The target was a two-component response regulator from Sporocytophaga, or possibly one domain of it. Proteins of this family typically relay signals through phosphorylation of an aspartate.

Target sequence: MEKFKSILLIEDDDICNFITTKFFSRYQISEQLHSVKDGEQALDFLRSQNDKPSFPQIILLDLFMPIMDGFEFLEEFNQIKGSLCQSPEIIVLTVTTRNKDLERAKNLGVKTILHKPFNHSYIVHLKTLIPKTNN

The starting design, an 83-residue minibinder: SEEIEEMLRIFEEEYKKIPEDASLEQFYLMLEKLGKNSISDYREILKKQGVPKEEIKKKLKELKKKLDKKKKELLKEHMKKNQ

Co-folded model of the target and the binder:
Amino acid sequence: MEKFKSILLIEDDDICNFITTKFFSRYQISEQLHSVKDGEQALDFLRSQNDKPSFPQIILLDLFMPIMDGFEFLEEFNQIKGSLCQSPEIIVLTVTTRNKDLERAKNLGVKTILHKPFNHSYIVHLKTLIPKTNN
Amino acid sequence: SEEIEEMLRIFEEEYKKIPEDASLEQFYLMLEKLGKNSISDYREILKKQGVPKEEIKKKLKELKKKLDKKKKELLKEHMKKNQ
């Protein structure tokens, strides 16, 4: 069964982290699921895993976090993405319904915003993003 | 701080608007939404006040710790009501 090799979850809430991790385990969507609690840790992870098999193919990003929030992460990511060996897909996963926050994320280059809770249709969508084995 | 206590007071006023018959998952997601909004709102207040970035991080970490404690208490209480 095709899976992502690596997904990065950026989520500061322990309960949400647990729920998301259990959901991904149930559907067996990735070989590795890494989690960090803020944007600074996320940037550190991306730099340390650059050009390695553990580099994430998908980043699930929460917008509101206390250290470096998701907007700050997006700004910093946009500055470094040209130097990365891989181009991860960033997907915002959020509880917010404030239009200003959603538009701000889109203006920073986010193409996909999913609202909590996870559901089966989100898994179907994520599976379309799994790189195909052509070799 | 007095600012963090005011943010907590607002959070406590808002959570009472969550339906008492909400499912456990719905109740928690609504608490998360309120907590995330509190963090976002406080960050903007601190930025407008010109607070240095490292001090903003410290204040938001303190707020998050108190919000997490309160969310856990409210979640436990909701579980008891809906058992």

The site lay mostly on the target's loops. It included an acidic cluster (Glu11, Asp12, Asp13 and Asp62), a nonpolar stretch from Phe64 to Ile67, the segment from Val95 to Arg98, and Lys116 and Pro117. The binder faced it with its second and third helices. All structures and outcomes here were computed predictions, untested by experiment.

The first candidate was Glu32→Trp, in the binder's second helix. The glutamate formed a salt bridge with target Lys116 and touched Cys16 and Val95, but lay near the like charges of Glu11 and Asp62. The ranking was essentially unchanged, so the starting design remained the running best. Tryptophan hydrogen-bonded to Glu11 and spread over the acidic cluster. Relief from repulsion may have been offset by the lost salt bridge and a bulky ring among charges.

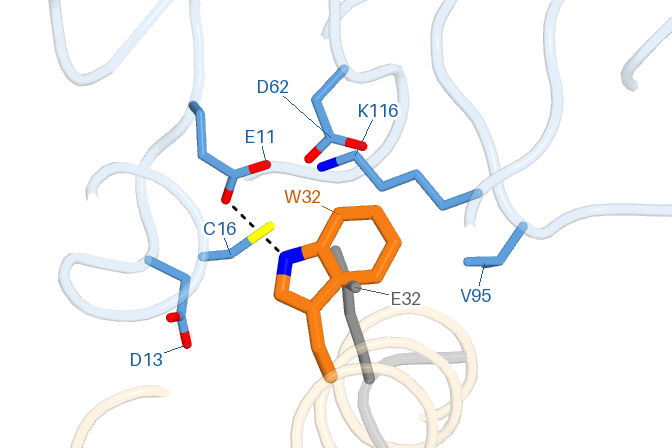
Glu32→Trp near target Glu11, Asp62 and Lys116, with the old side chain gray, the new one orange and target residues blue. Throughout, dashed lines are the polar contacts of just the one model drawn; the description keeps to bonds found in a majority of the models.

Next door, Lys33→Ile replaced a binder lysine that rested on target Val95 and hydrogen-bonded to Thr97. It ranked lower and was dropped. Isoleucine still met Val95, but its side chain could not make the hydrogen bond, which probably contributed to the loss.

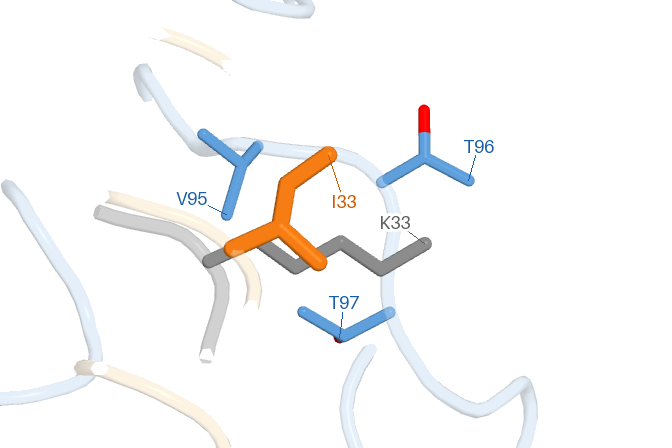
Lys33→Ile beside target Val95, Thr96 and Thr97.

In the binder's third helix, Lys61→Glu reversed the charge of a residue that only grazed target Pro66 and Ile67. The candidate scored level with the running best and was not kept. Glutamate leaned on Ile67, a nonpolar neighbor likely to be indifferent to either charge.

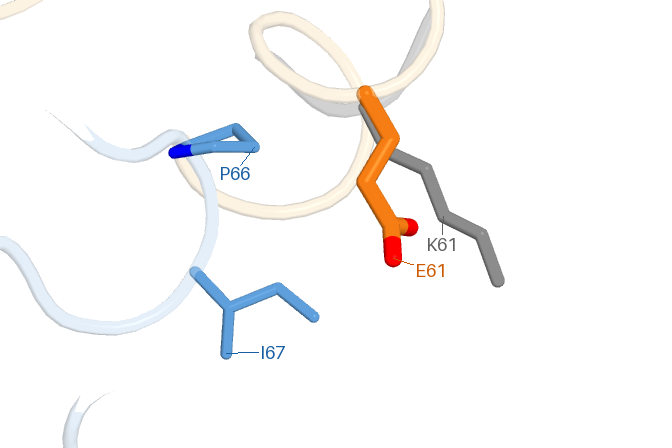
Lys61→Glu with target Pro66 and Ile67.

Lys36→Leu removed a second-helix lysine that made salt bridges with target Glu11, Asp12 and Asp62 and hydrogen-bonded to the Phe64 backbone. No gain or loss was predicted, and lysine stayed. Leucine retained only contact with Phe64, while binder Lys57 found a salt bridge with target Glu72. The contacts did not readily explain why losing so much cost so little.

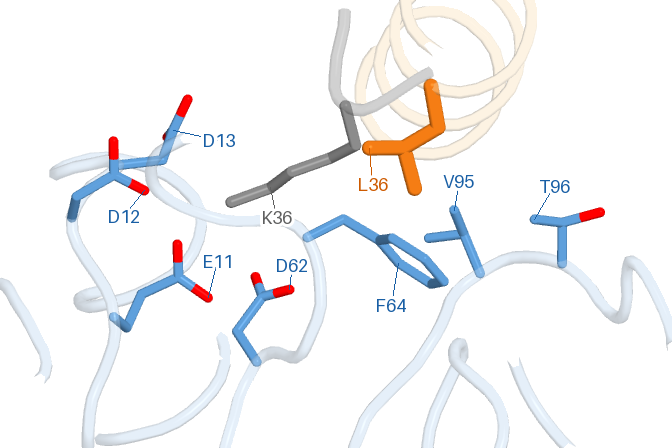
Lys36→Leu among target Glu11, Asp12, Asp62 and Phe64.

Asn37→Tyr enlarged a second-helix residue whose only partner was target Arg98. This candidate ranked far higher and became the running best. The tyrosine lay against Phe64, Thr96 and Arg98, and hydrogen-bonded to Thr96 and the Thr97 backbone. An aromatic ring with a polar tip probably suited this spot because it could cover surface and satisfy polar groups at once.

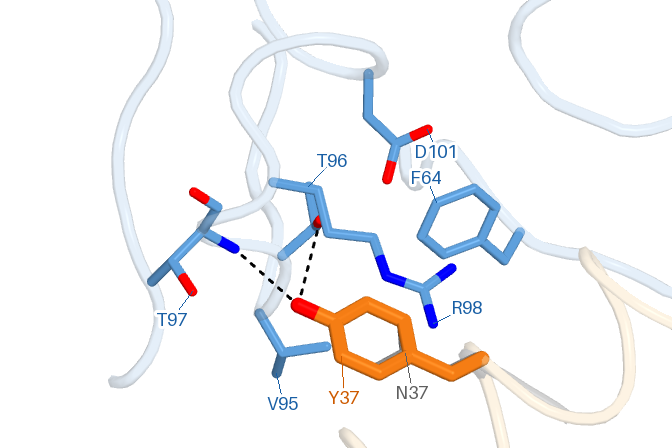
Asn37→Tyr with target Phe64, Thr96, Thr97 and Arg98.

With Tyr37 in place, Lys64→Thr shortened a third-helix side chain that touched target Pro66 and formed a salt bridge with Asp12. The result was a predicted loss, and the mutation was discarded. Threonine reached only Pro66, suggesting that the lysine's length and charge were useful at the edge of the acidic cluster.

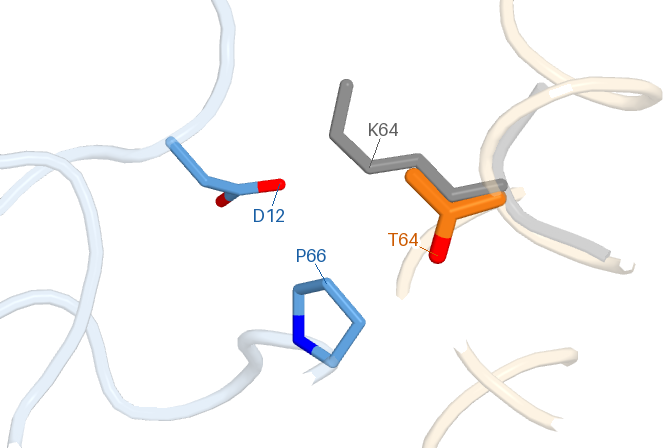
Lys64→Thr beside target Asp12 and Pro66.

Lys36→Arg exchanged one positive residue for another. The binder's lysine still engaged target Glu11, Asp12, Asp62 and Phe64, and now also touched Val95. The candidate scored far below the running best and was set aside. Arginine kept the salt bridges and backbone hydrogen bond, losing just the Val95 contact, so the contacts hardly accounted for the drop. Its broader head may have fitted poorly in a confined space.

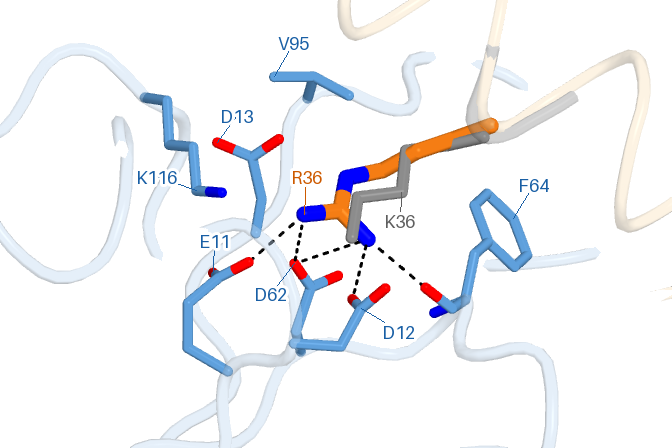
Lys36→Arg among target Glu11, Asp12, Asp62, Phe64 and Val95.

One helical turn along, Ile39→Arg put a charge where the binder had merely brushed target Met65 and Pro66. It was inferior by the score, so isoleucine remained. Arginine gained a salt bridge with Asp12 and a hydrogen bond to the Phe64 backbone, but binder Lys36 lost its own bond to that backbone and its contact with Val95. The positive side chains may have competed for the same partners.

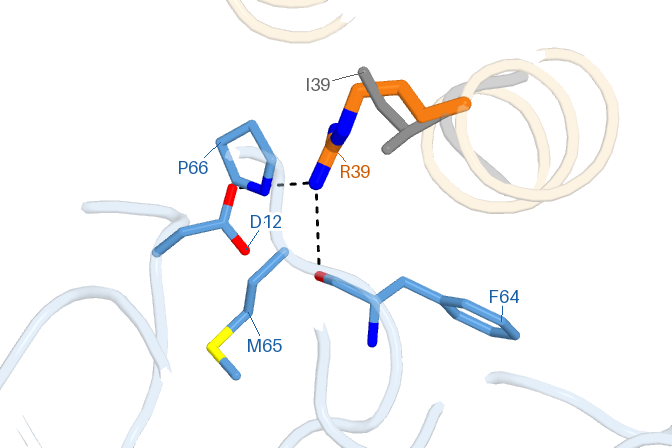
Ile39→Arg near target Asp12, Phe64, Met65 and Pro66.

Lys36→Asn placed a short, neutral residue where the binder's lysine reached into the target's acidic cluster. It ranked lower and was not adopted. Asparagine touched only Phe64; binder Tyr37 also lost contact with that ring, and Lys33 lost its bond to target Thr97. Since leucine had given up the same salt bridges harmlessly, albeit before Tyr37 was present, disturbed neighbors may have mattered more than charge alone.

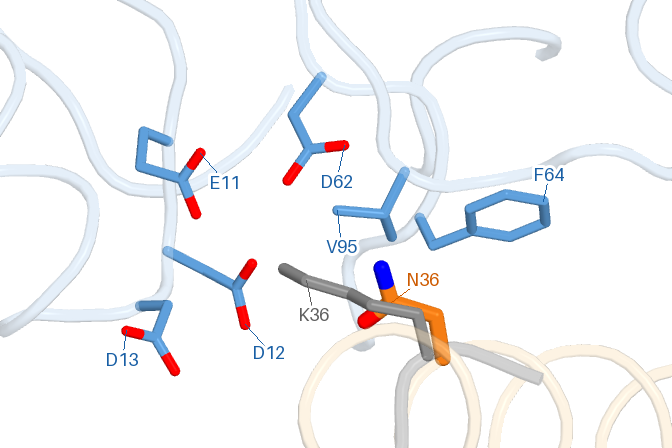
Lys36→Asn with target Glu11, Asp12, Asp62 and Phe64.

Earlier in the second helix, Leu29→Arg changed a residue resting on target Pro117. The score hardly moved, and the running best stood. Arginine lay against Lys116 despite their like charges, and binder Lys33 and Lys36 lost some polar contacts. This position appeared tolerant, perhaps because it was peripheral.

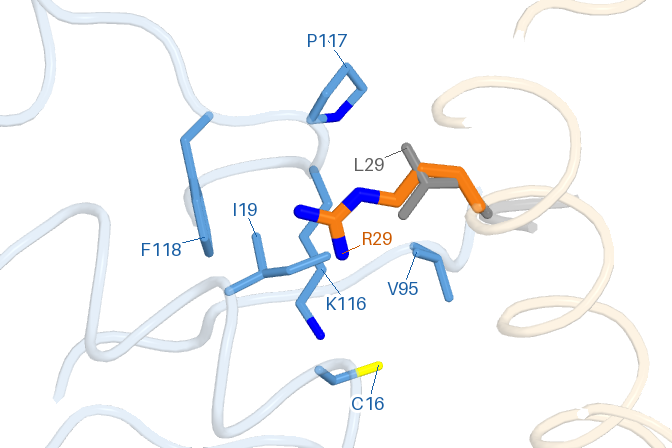
Leu29→Arg near target Lys116 and Pro117.

Lys71→Asn, in the third helix, took away a salt bridge to target Asp13. It ranked about equally and was not carried forward. Asparagine had no lasting partner, but binder Lys64 picked up a salt bridge with Asp13, which may have compensated.

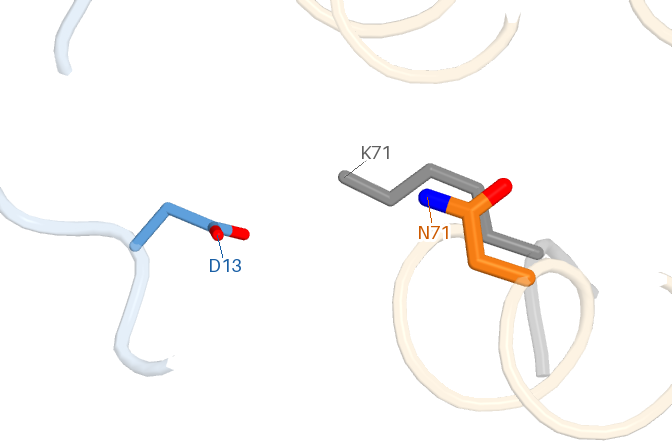
Lys71→Asn with target Asp13.

Glu32→Leu revisited the binder glutamate, which still paired with target Lys116 while sitting close to Glu11, Asp13 and Asp62. The candidate was superior by the score and became the running best, carrying Tyr37 with it. Leucine nestled against Asp13, Cys16 and Val95, and binder Tyr28 and Lys64 gained hydrogen bonds to the target backbone. Removing repulsion likely helped, but tryptophan had done that without benefit in the starting design, so leucine's smaller size may also have counted.

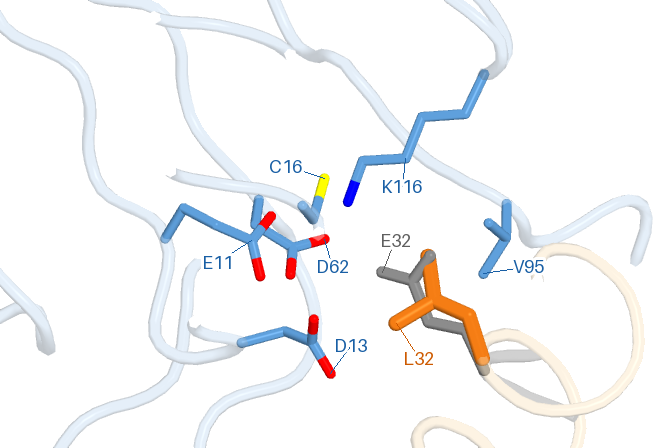
Glu32→Leu among target Asp13, Cys16, Val95 and Lys116.

On that design, Leu29→Phe introduced a ring where the binder's leucine met target Pro117. The ranking held steady, and leucine was retained. Phenylalanine touched both Lys116 and Pro117, yet, as with arginine, the exact side chain seemed to matter little.

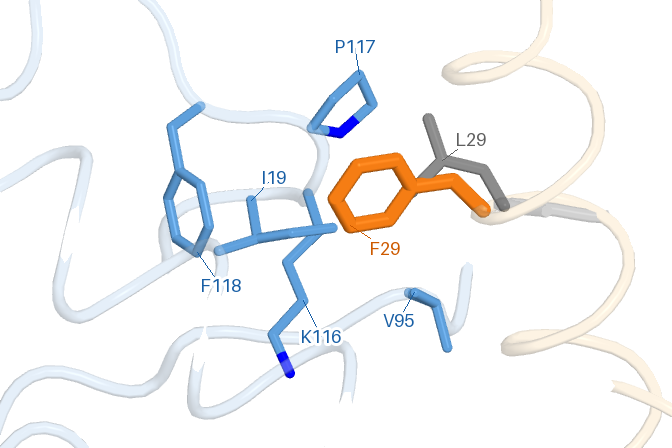
Leu29→Phe beside target Lys116 and Pro117.

Tyr28→Phe stripped the hydroxyl from a second-helix residue that lay on target Ile15 and Cys16 and hydrogen-bonded to Asp13 and the Cys16 backbone. It scored on a par with the running best and was not kept. Phenylalanine lost the hydrogen bonds but held its nonpolar contacts and added Ile19, so the ring was probably the more useful part.

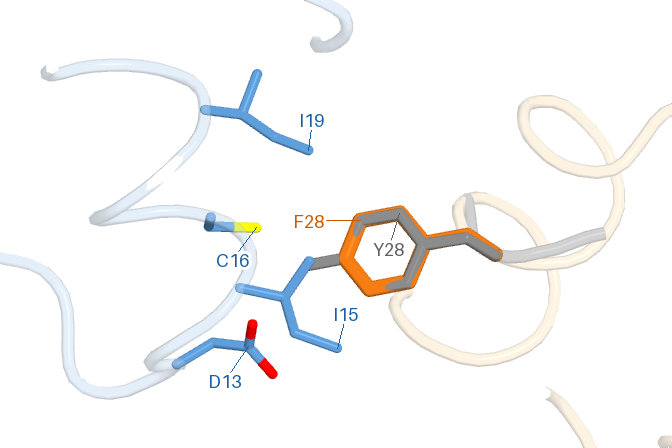
Tyr28→Phe with target Asp13, Ile15, Cys16 and Ile19.

Lys59→Leu altered a third-helix residue with no persistent target contact. The prediction was much the same, and lysine stayed. Leucine did not reach the target either, which probably explained the lack of effect.

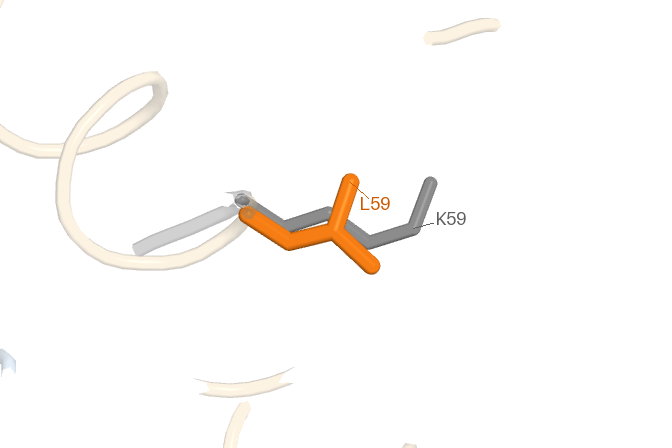
Lys59→Leu, with no target residue near enough to be drawn.

Leu34→Pro changed a second-helix residue that likewise had no stable partner on the target. A large loss was predicted, and the mutation was rejected. Proline now touched target Phe64, Thr96 and Arg98, while binder Tyr28 lost its hold on Cys16. Proline lacks the backbone hydrogen that a helix needs, so the new contacts likely reflected a distorted or shifted helix.

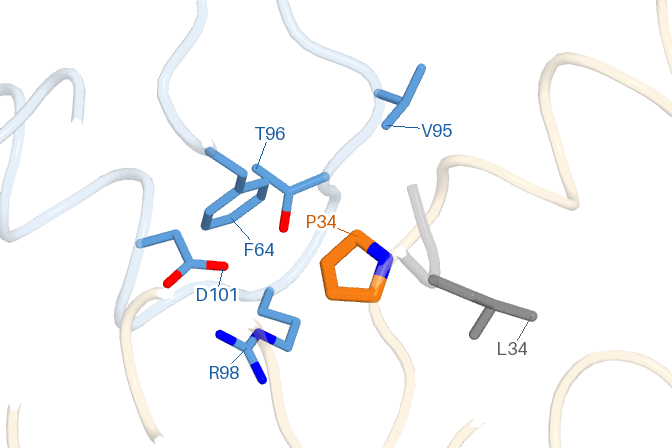
Leu34→Pro near target Phe64, Thr96 and Arg98, with the old binder laid onto the new pose.

The best design overall carried Glu32→Leu + Asn37→Tyr. It ranked far higher than the start, and its interface was predicted with confidence.

Final sequence: SEEIEEMLRIFEEEYKKIPEDASLEQFYLMLLKLGKYSISDYREILKKQGVPKEEIKKKLKELKKKLDKKKKELLKEHMKKNQ

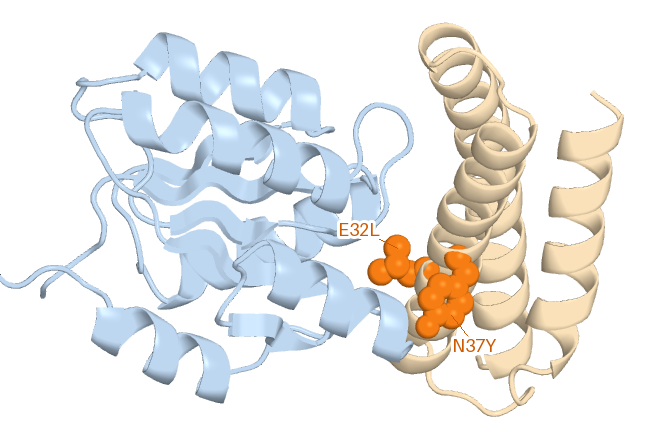
The whole final complex, with the target pale blue, the binder pale orange and side chains that differ from the start as orange spheres.

For this target, the predictions favored an interface centered on the binder's second helix. Position 37 did best with tyrosine, whose ring and hydroxyl served target Phe64 and the Thr96 to Arg98 loop. Position 32 favored a medium-sized nonpolar residue against target Cys16 and Val95. Lysine suited binder position 33, reaching target Thr97, and position 64, pairing with target Asp12. At position 36, facing the acidic cluster, nothing tried surpassed lysine, although leucine matched it in the starting design. Either aromatic ring served at position 28, and binder positions 29, 59, 61 and 71 tolerated the mutations tried.

The predictions argued against glutamate at binder position 32 beside the target's acids, arginine or asparagine at 36, arginine at 39, and proline within the second helix. Positive charge was not automatically favored near the acidic cluster, and extra contacts did not reliably improve predicted binding.